The target was a thioesterase domain-containing protein from Croceicoccus, possibly just one domain of it.

Target sequence: MTWTIGAADHFVGSVLGRLFVRAESDGCARVRLEPLEHHRNVNGVYHGGAILSLIDSAIFPATMLLTGKTDLNVATIDLQTQFVAPGDLDRPLDALVTLTRETGRMTFTRGVVVQDDDVVASFTALQRKIAG

Starting antibody Fv, with heavy chain (HC) and light chain (LC) each numbered sequentially: VH: DVQLQESGPSLVKPSQTLSLTCSVTGDSVGRGYWSWIRKFPGNRLEYMGYVFILGGVSYNPSLKSRISITRDTSKNQYYLDLNSVTTEDTATYYCANTPRGYWGQGTLVTVSA VL: DIVLTQSPATLSVTPGNSVSLSCRASQSVRMSLHWYQQKSHESPRLLIKYRKKLMSGIPSRFSGSGSGTDFTLSINSVETEDFGMYFCQQDGSSPYTFGGGTKLEIK

In silico complex, binder last:
């Protein structure tokens, strides 16, 4: 199943553009960012802020996909990211998101941001469930 | 330089399991995307599935529960198992890393009584 | 499944002339369309990723264009080494699919 997020009048839509969400495998969601010129930093590669924004924006729809829960609402409490290589704007970025654990109050997620086989970043994150 | 090499039987009987090995040199099968693709008589290509960096697999639904792709990082190999084969599974089988454009030479597998 | 329809099925050309090969997707694959060459008795060779990104080692006479559902591979001044099969492939939607191919042959 593939869907999009980032309506034009929201932060994601204005800053990142549309994001494309799908199951990559059992237990892994893919959230794709396609390059736009304003994602470029002064060194000509993806801005680290664009990568962080992709990760943060990917977690919610990925968690919905992975749990099958359409009423799940979360707020990010912690996000830790290691930038391991620059991302080139010739290719999309894919956040590959896994759900490490879901509890009554929390979700624990982790994954990588890749371009094809190239790892651009790794991350872990913690979300608190919000009453809905 | 990354090289991929398929190995396994060239003849399999109907209802048996087709098992192939891809041996990889020059890169690790523990990272990236590692795929099986087959080419039927008549030049039709089918993307069968892959295993990727986080250890998950993705399979073409047309193969349903017949397909299994696994890997062994200590041997730097990955594998295809295709159960309950029929003559319609006769094809040239490739292992590939499609994102980087690396392909094995292909191995013809004939399914025949 | 996304069907990729390639046309023409066969294209005969005299070396030195330029050609364009078409790939149409039954649904949008956005930028996720790639081009391969396969010569007889060889494995597929990746030419272009993401519509227009020329792979390292591929001659600059190859180029790609298009987006969404309509894509084109262009070869300027075809050389004898260019004859063979050409396939488009999408990975924008699962399962990944290939086109039926275009055979480029000497006139």
């Amino acid at each position: 199943m593939t869907w999009t997020i980032g309506a034009a009048d929201h932060f994601v839509g204005s800053v990142l553009g549309r994001l494309f969400v799908r199951a990559e495998s059992d237990g892994c969601a893919r959230v794709r960012l396609e390059p736009l010129e304003h994602h470029r930093n002064v060194n000509g590669v993806y801005h680290g802020g664009a990568i962080l924004s992709l990760i943060d924006s990917a977690i919610f729809p990925a968690t919905m996909l992975l749990t099958g829960k359409t009423d799940l609402n979360v707020a990010t409490i912690d996000l830790q990211t290691q930038f391991v290589a620059p991302g080139d704007l010739d290719r999309p970025l894919d956040a590959l998101v896994t759900l490490t654990r879901e509890t009554g109050r929390m979700t624990f997620t982790r994954g990588v941001v890749v371009q094809d086989d190239d790892v651009v970043a790794s991350f872990t994150a913690l979300q608190r469930k919000i009453a809905g | 330089d990354v090289q991929l090499q398929e190995s396994g039987p060239s003849l399999v009987k109907p209802s048996q399991t087709l098992s192939l090995t891809c041996s990889v040199t020059g890169d690790s099968v523990g990272r990236g995307y590692w795929s099986w693709i087959r080419k039927f008589p008549g030049n039709r290509l089918e993307y069968m599935g892959y295993v990727f960096i986080l250890g998950g697999v993705s399979y073409n639904p047309s193969l349903k529960s017949r397909i299994s792709i696994t890997r062994d990082t200590s041997k730097n190999q990955y594998y295809l198992d295709l159960n309950s084969v029929t003559t319609e599974d006769t094809a040239t089988y490739y292992c590939a890393n499609t994102p980087r454009g690396y392909w094995g030479q292909g191995t013809l597998v004939t399914v025949s009584a | 499944d996304i069907v990729l329809t390639q046309s023409p099925a066969t294209l005969s050309v005299t070396p030195g002339n330029s050609v364009s090969l078409s790939c149409r997707a039954s649904q949008s694959v956005r930028m996720s369309l790639h081009w391969y060459q396969q010569k007889s008795h060889e494995s597929p060779r990746l030419l272009i990723k993401y519509r227009k990104k020329l792979m390292s080692g591929i001659p600059s006479r190859f180029s790609g264009s298009g987006s969404g559902t309509d894509f084109t591979l262009s070869i300027n001044s075809v050389e004898t080494e260019d004859f063979g099969m050409y396939f488009c492939q999408q990975d924008g939607s699962s399962p990944y699919t290939f086109g039926g191919g275009t055979k480029l042959e000497i006139k």

All structures and mutation effects described here came from computational prediction, not measurement.

The first variant combined HC G56K with LC Y50H and was predicted to bind far worse than the starting design. HC G56 had only grazed target S25, whereas LC Y50 had packed against target R91, P92 and D116 and hydrogen-bonded to D116. The variant had no reliable pose, so the cause could not be traced, and both mutations were dropped.

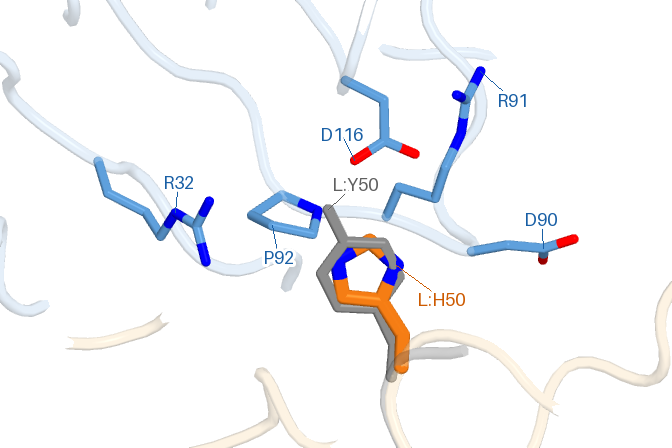
LC Y50H overlaid on the earlier pose near target R91, P92 and D116, with the old side chain gray, the new one orange and target residues blue. The close-ups each come from a single predicted structure, whose polar contacts are dashed; the text follows the consensus of the predictions, so the two can differ.

HC Y50W left predicted affinity about the same. The tyrosine had hydrogen-bonded to target E24, and the tryptophan packed against that residue instead. A broader ring may have made up for the missing hydroxyl, but the starting sequence remained the working design.

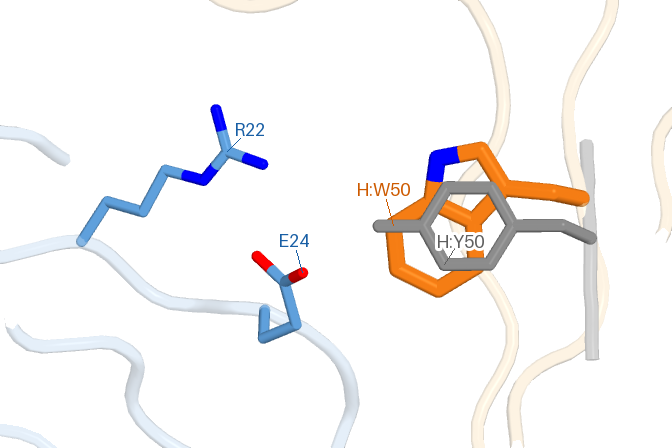
HC Y50W beside target R22 and E24.

With HC G32Y and LC S94R, computed binding went down. Both original residues had been marginal to the interface. HC Y32 now packed on target D117, while HC P99 lost its packing there. LC R94 hydrogen-bonded to the backbone of target A23 and E24 but brought its positive charge close to target R22. That repulsion may have outweighed the added contacts, and neither mutation was kept.

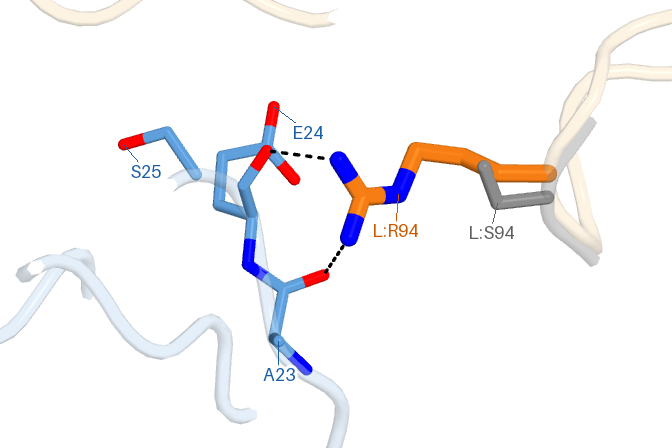
LC S94R beside target A23, E24 and S25.

Pairing LC R30Y with LC Y96Q made little difference to predicted affinity. LC Y30 still packed on target F20 but gave up the arginine's salt bridge to target E34, and LC Q96 lost the tyrosine's hydrogen bond and packing with target R22. Contacts shifted nearby, including a new backbone hydrogen bond from LC M31 to target E34, which perhaps compensated. The working design was unchanged.

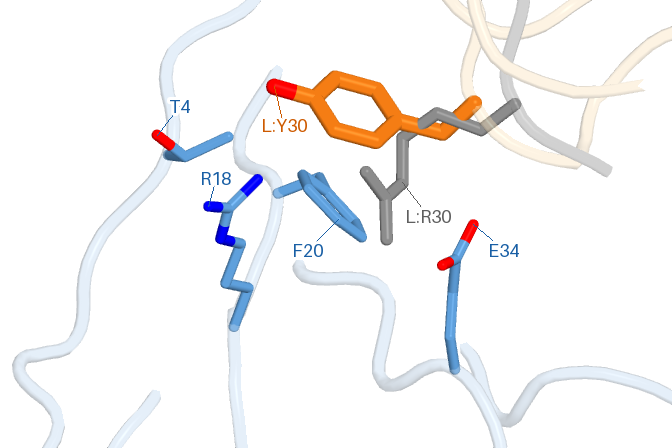
LC R30Y beside target F20 and E34.

LC S32Y with LC G92E came out behind in the prediction and was set aside. The serine's hydrogen bond to target R32 gave way to tyrosine packing on target R32, E34 and P92, plus a hydrogen bond to E34. However, LC M31 lost its packing on target E34 and P35, and LC D91 lost its backbone hydrogen bond to target R22, which LC E92 only brushed. The added bulk may have displaced useful neighbors.

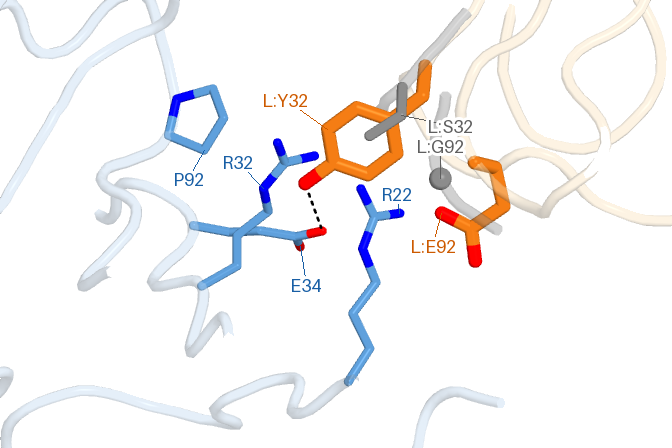
LC S32Y and LC G92E among target R22, R32, E34 and P92.

LC Y50F together with LC D91I was expected to reduce affinity sharply. Phenylalanine lacked the hydroxyl that had bonded to target D116, and isoleucine put a branched hydrocarbon where the backbone had bonded to target R22. No dependable pose emerged, and both were discarded. Two variants replacing LC Y50 had now fared badly, although neither isolated it.

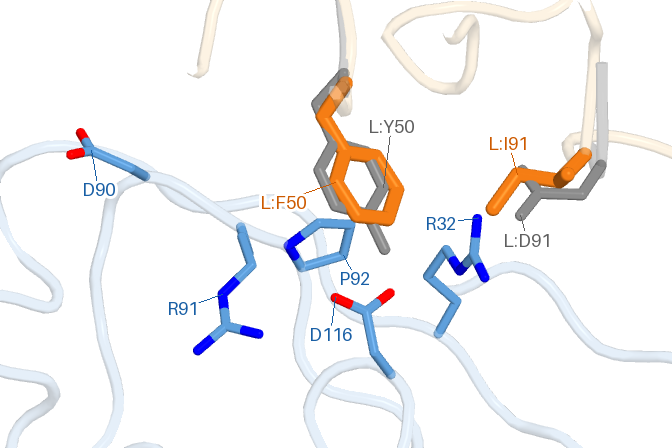
LC Y50F and LC D91I near target R32, R91, P92 and D116.

For HC Y33F with HC G56R, predicted affinity was much lower. HC Y33 had hydrogen-bonded to target E24 and, through its backbone, to target D117, while HC G56 had sat at the margin by target S25. The model could not place this variant with confidence, leaving either mutation a possible cause, and the working design stood.

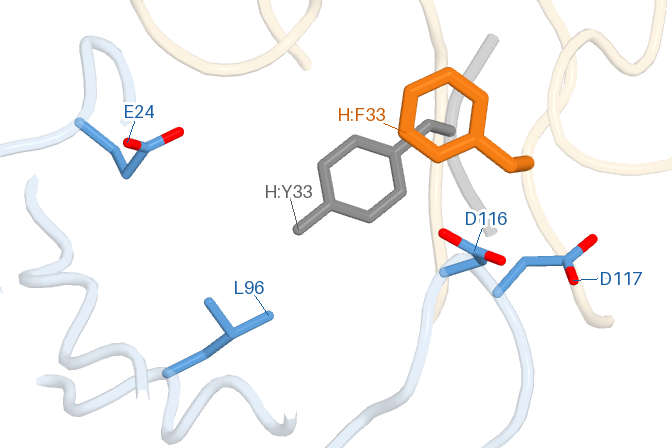
HC Y33F, from the double variant, near target E24 and D117.

HC Y33F alone was predicted to bind better and became the working design. It kept the backbone hydrogen bond to target D117 and lost the bond to target E24. HC S58 gained a hydrogen bond to the backbone of target E24, while HC F52 stopped packing on target L96. These shifts did not clearly explain the gain, though the hydroxyl was evidently dispensable. The result also implicated HC G56R in the previous loss, suggesting, alongside HC G56K, that a long cationic side chain did not suit that position.

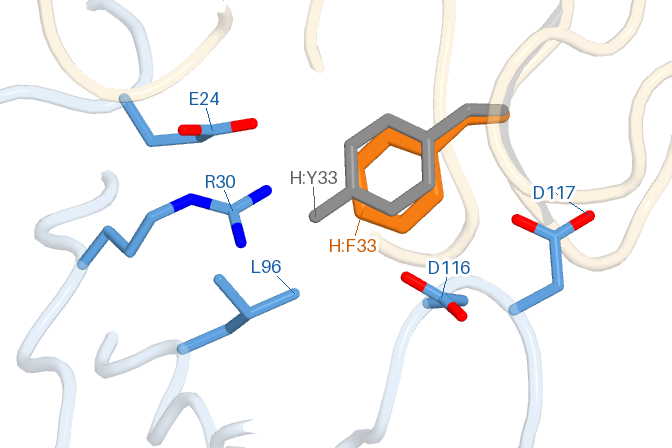
HC Y33F alone, near target E24, R30 and D117.

Adding HC I53L and HC P99N was expected to enhance affinity further, and both were carried forward. HC L53 made only glancing contact with target L96, V112, V114 and V119, little more than the isoleucine had, and HC L54 lost its packing on target L96. HC N99 retained the proline's packing on target D116 and D117 and added a hydrogen bond to D117. An amide donor suited this acidic loop and offered a plausible explanation, but the mutations were not tested separately.

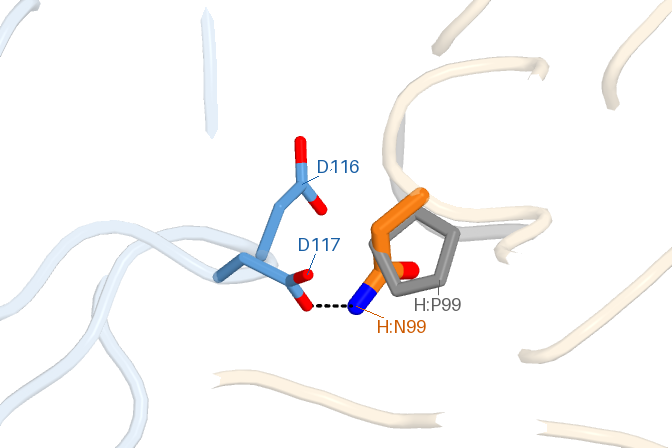
HC P99N beside target D116 and D117.

Computed binding held roughly steady with HC F52M and LC S32G. The phenylalanine had packed on target E24, S25 and C28, whereas methionine packed only on E24, and glycine gave up the serine's hydrogen bond to target R32. A new salt bridge between LC D91 and target R32 may have offset these losses. Neither mutation was adopted.

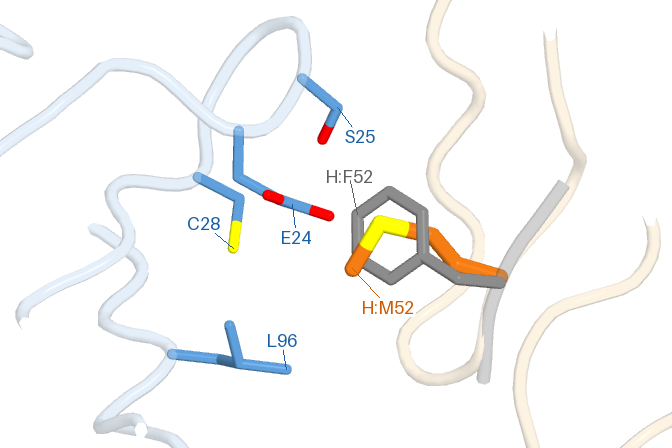
HC F52M beside target E24, S25 and C28.

The variant carrying HC L54V and HC N97D fell far behind in the prediction and was dropped. The shorter valine scarcely reached target V112, on which the leucine had packed. HC D97 replaced a hydrogen bond to target D117 with a close approach of two negative charges. HC N99 also lost its packing on D117, and HC R100 its salt bridge to target D118. Repulsion at the acidic loop seemed the likelier cause, though weaker packing may have contributed.

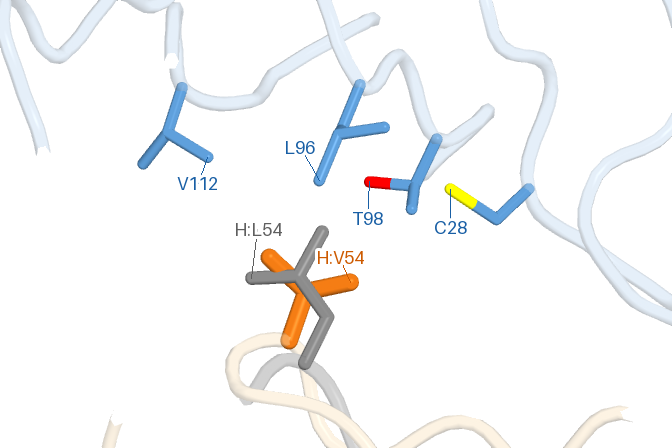
HC L54V near target C28, L96 and V112.

HC L54I with LC D91G was predicted to bind about as well as the working design, which was retained. Isoleucine preserved the packing on target V112, consistent with a site that accepted either of these equally sized hydrophobic residues. LC D91 had by now been only lightly touching target R22 and R32, so glycine had little to lose.

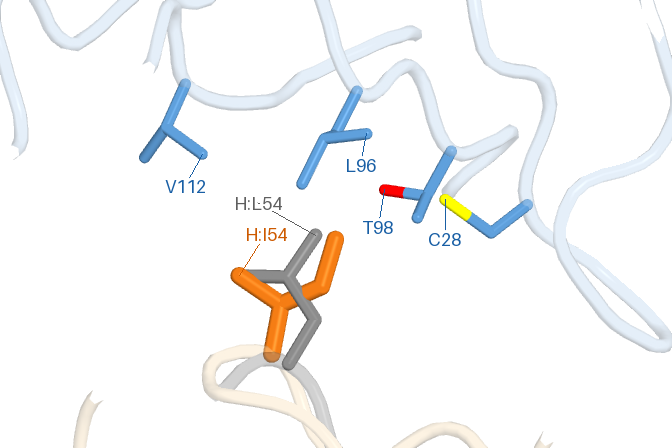
HC L54I near target C28, L96 and V112.

Predicted affinity was lower for HC R100G with LC G92L, and neither was kept. The arginine had packed on target D117 and formed salt bridges to D117 and D118, while the glycine made no lasting contact. LC L92 maintained that position's backbone hydrogen bond to target R22. Removing the positive charge from the acidic loop was therefore the more probable cause.

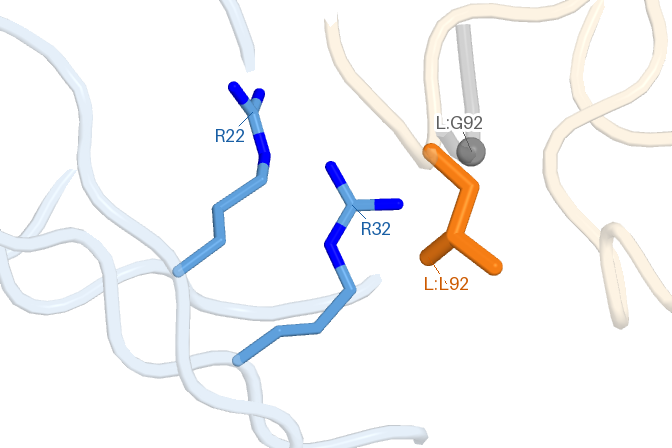
LC G92L near target R22 and R32.

LC K53L had no appreciable effect on computed binding. Leucine still packed against target D90 but could not form the lysine's salt bridge to it. That charge pair apparently added little, as is common where water competes for the charges. The working design kept its lysine.

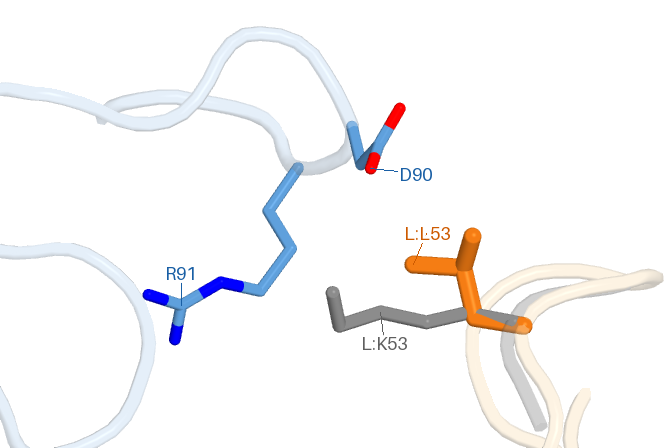
LC K53L beside target D90 and R91.

HC S58D was expected to reduce affinity. The serine had only skimmed target E24 in the working design, whereas the aspartate formed a salt bridge to target R22, packed on E24 and hydrogen-bonded to target S25. The added contacts did not explain the outcome. Possible costs were the loss of HC F52 packing on S25 and the burial of a carboxylate near acidic E24. The serine stayed.

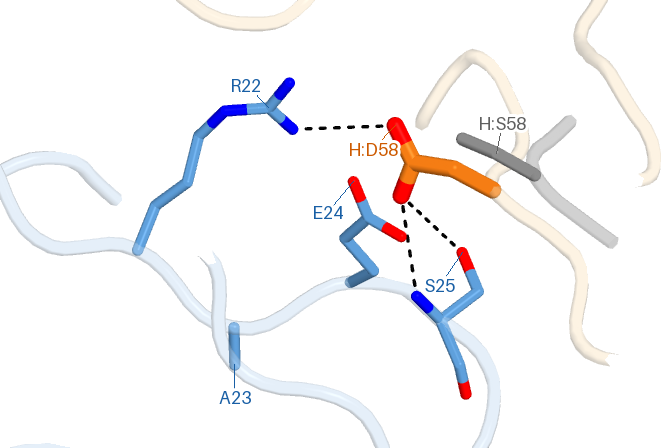
HC S58D among target R22, E24 and S25.

LC S93G and LC S94Y together came out level in the prediction. Both serines had made only faint contact with target R22. The glycine made no stable contact, while the tyrosine packed on R22, and HC Y50 gained a hydrogen bond to it. A neutral ring seemed tolerable beside this arginine, but with no net gain the pair was not adopted.

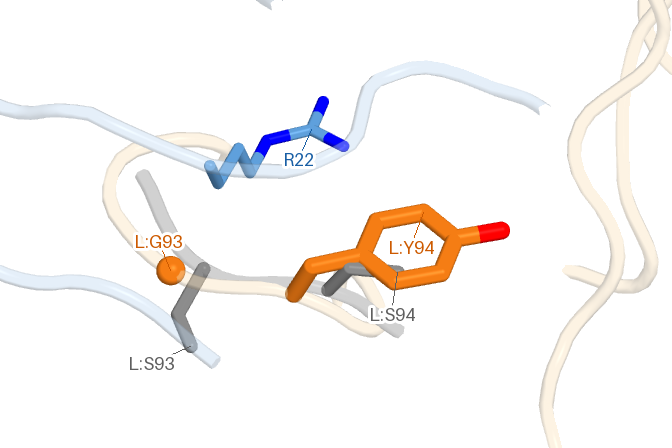
LC S93G and LC S94Y beside target R22.

With HC F52K, computed binding went down steeply, and the phenylalanine was retained. Lysine formed salt bridges to target E24 and D26 but surrendered the ring's packing on target E24, S25 and C28, and HC Y50 stopped packing on E24. Since methionine had been tolerated in a double variant, this position appeared to need nonpolar bulk more than a complementary charge.

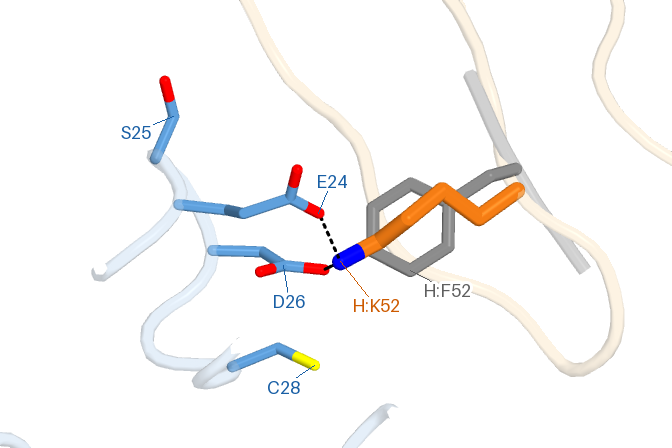
HC F52K among target E24, S25, D26 and C28.

The best design overall carried HC Y33F, HC I53L and HC P99N. It had a confidently modelled interface and was predicted to bind far better than the starting design.

Final sequence: VH: DVQLQESGPSLVKPSQTLSLTCSVTGDSVGRGFWSWIRKFPGNRLEYMGYVFLLGGVSYNPSLKSRISITRDTSKNQYYLDLNSVTTEDTATYYCANTNRGYWGQGTLVTVSA VL: DIVLTQSPATLSVTPGNSVSLSCRASQSVRMSLHWYQQKSHESPRLLIKYRKKLMSGIPSRFSGSGSGTDFTLSINSVETEDFGMYFCQQDGSSPYTFGGGTKLEIK

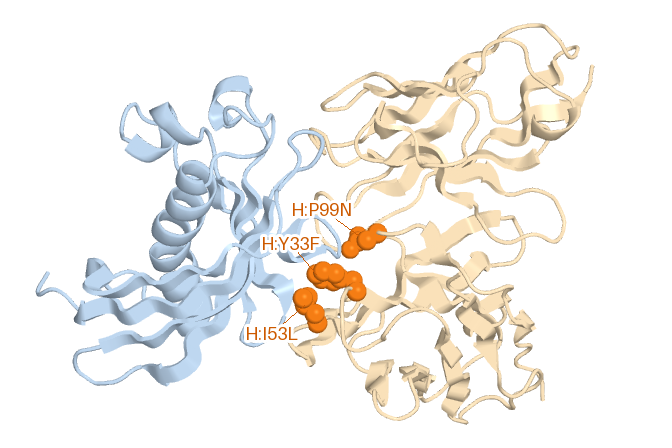
The final complex, with the target pale blue, the binder pale orange and the mutated side chains as orange spheres.

Taken together, the predictions favored hydrogen-bond donors and positive charge around the target's D116–D118 loop: asparagines at HC 97 and 99, arginine at HC 100 and tyrosine at LC 50, which also covered target R91 and P92. Along the target strands they favored nonpolar packing, with phenylalanine at HC 33, an aromatic at HC 50, phenylalanine or methionine at HC 52, and leucine or isoleucine at HC 54 against target V112. Most of these preferences rested on paired mutations and remained tentative. The salt bridges from LC R30 to target E34 and from LC K53 to target D90 appeared replaceable, as did the contacts of LC Y96 with target R22.

The predictions argued against acidic residues at HC 58 or 97, lysine at HC 52 and long basic side chains at HC 56, and less firmly against arginine at LC 94 or a bulky ring at LC 32. They rewarded modest changes that preserved existing packing, while extra salt bridges alone did not raise predicted affinity.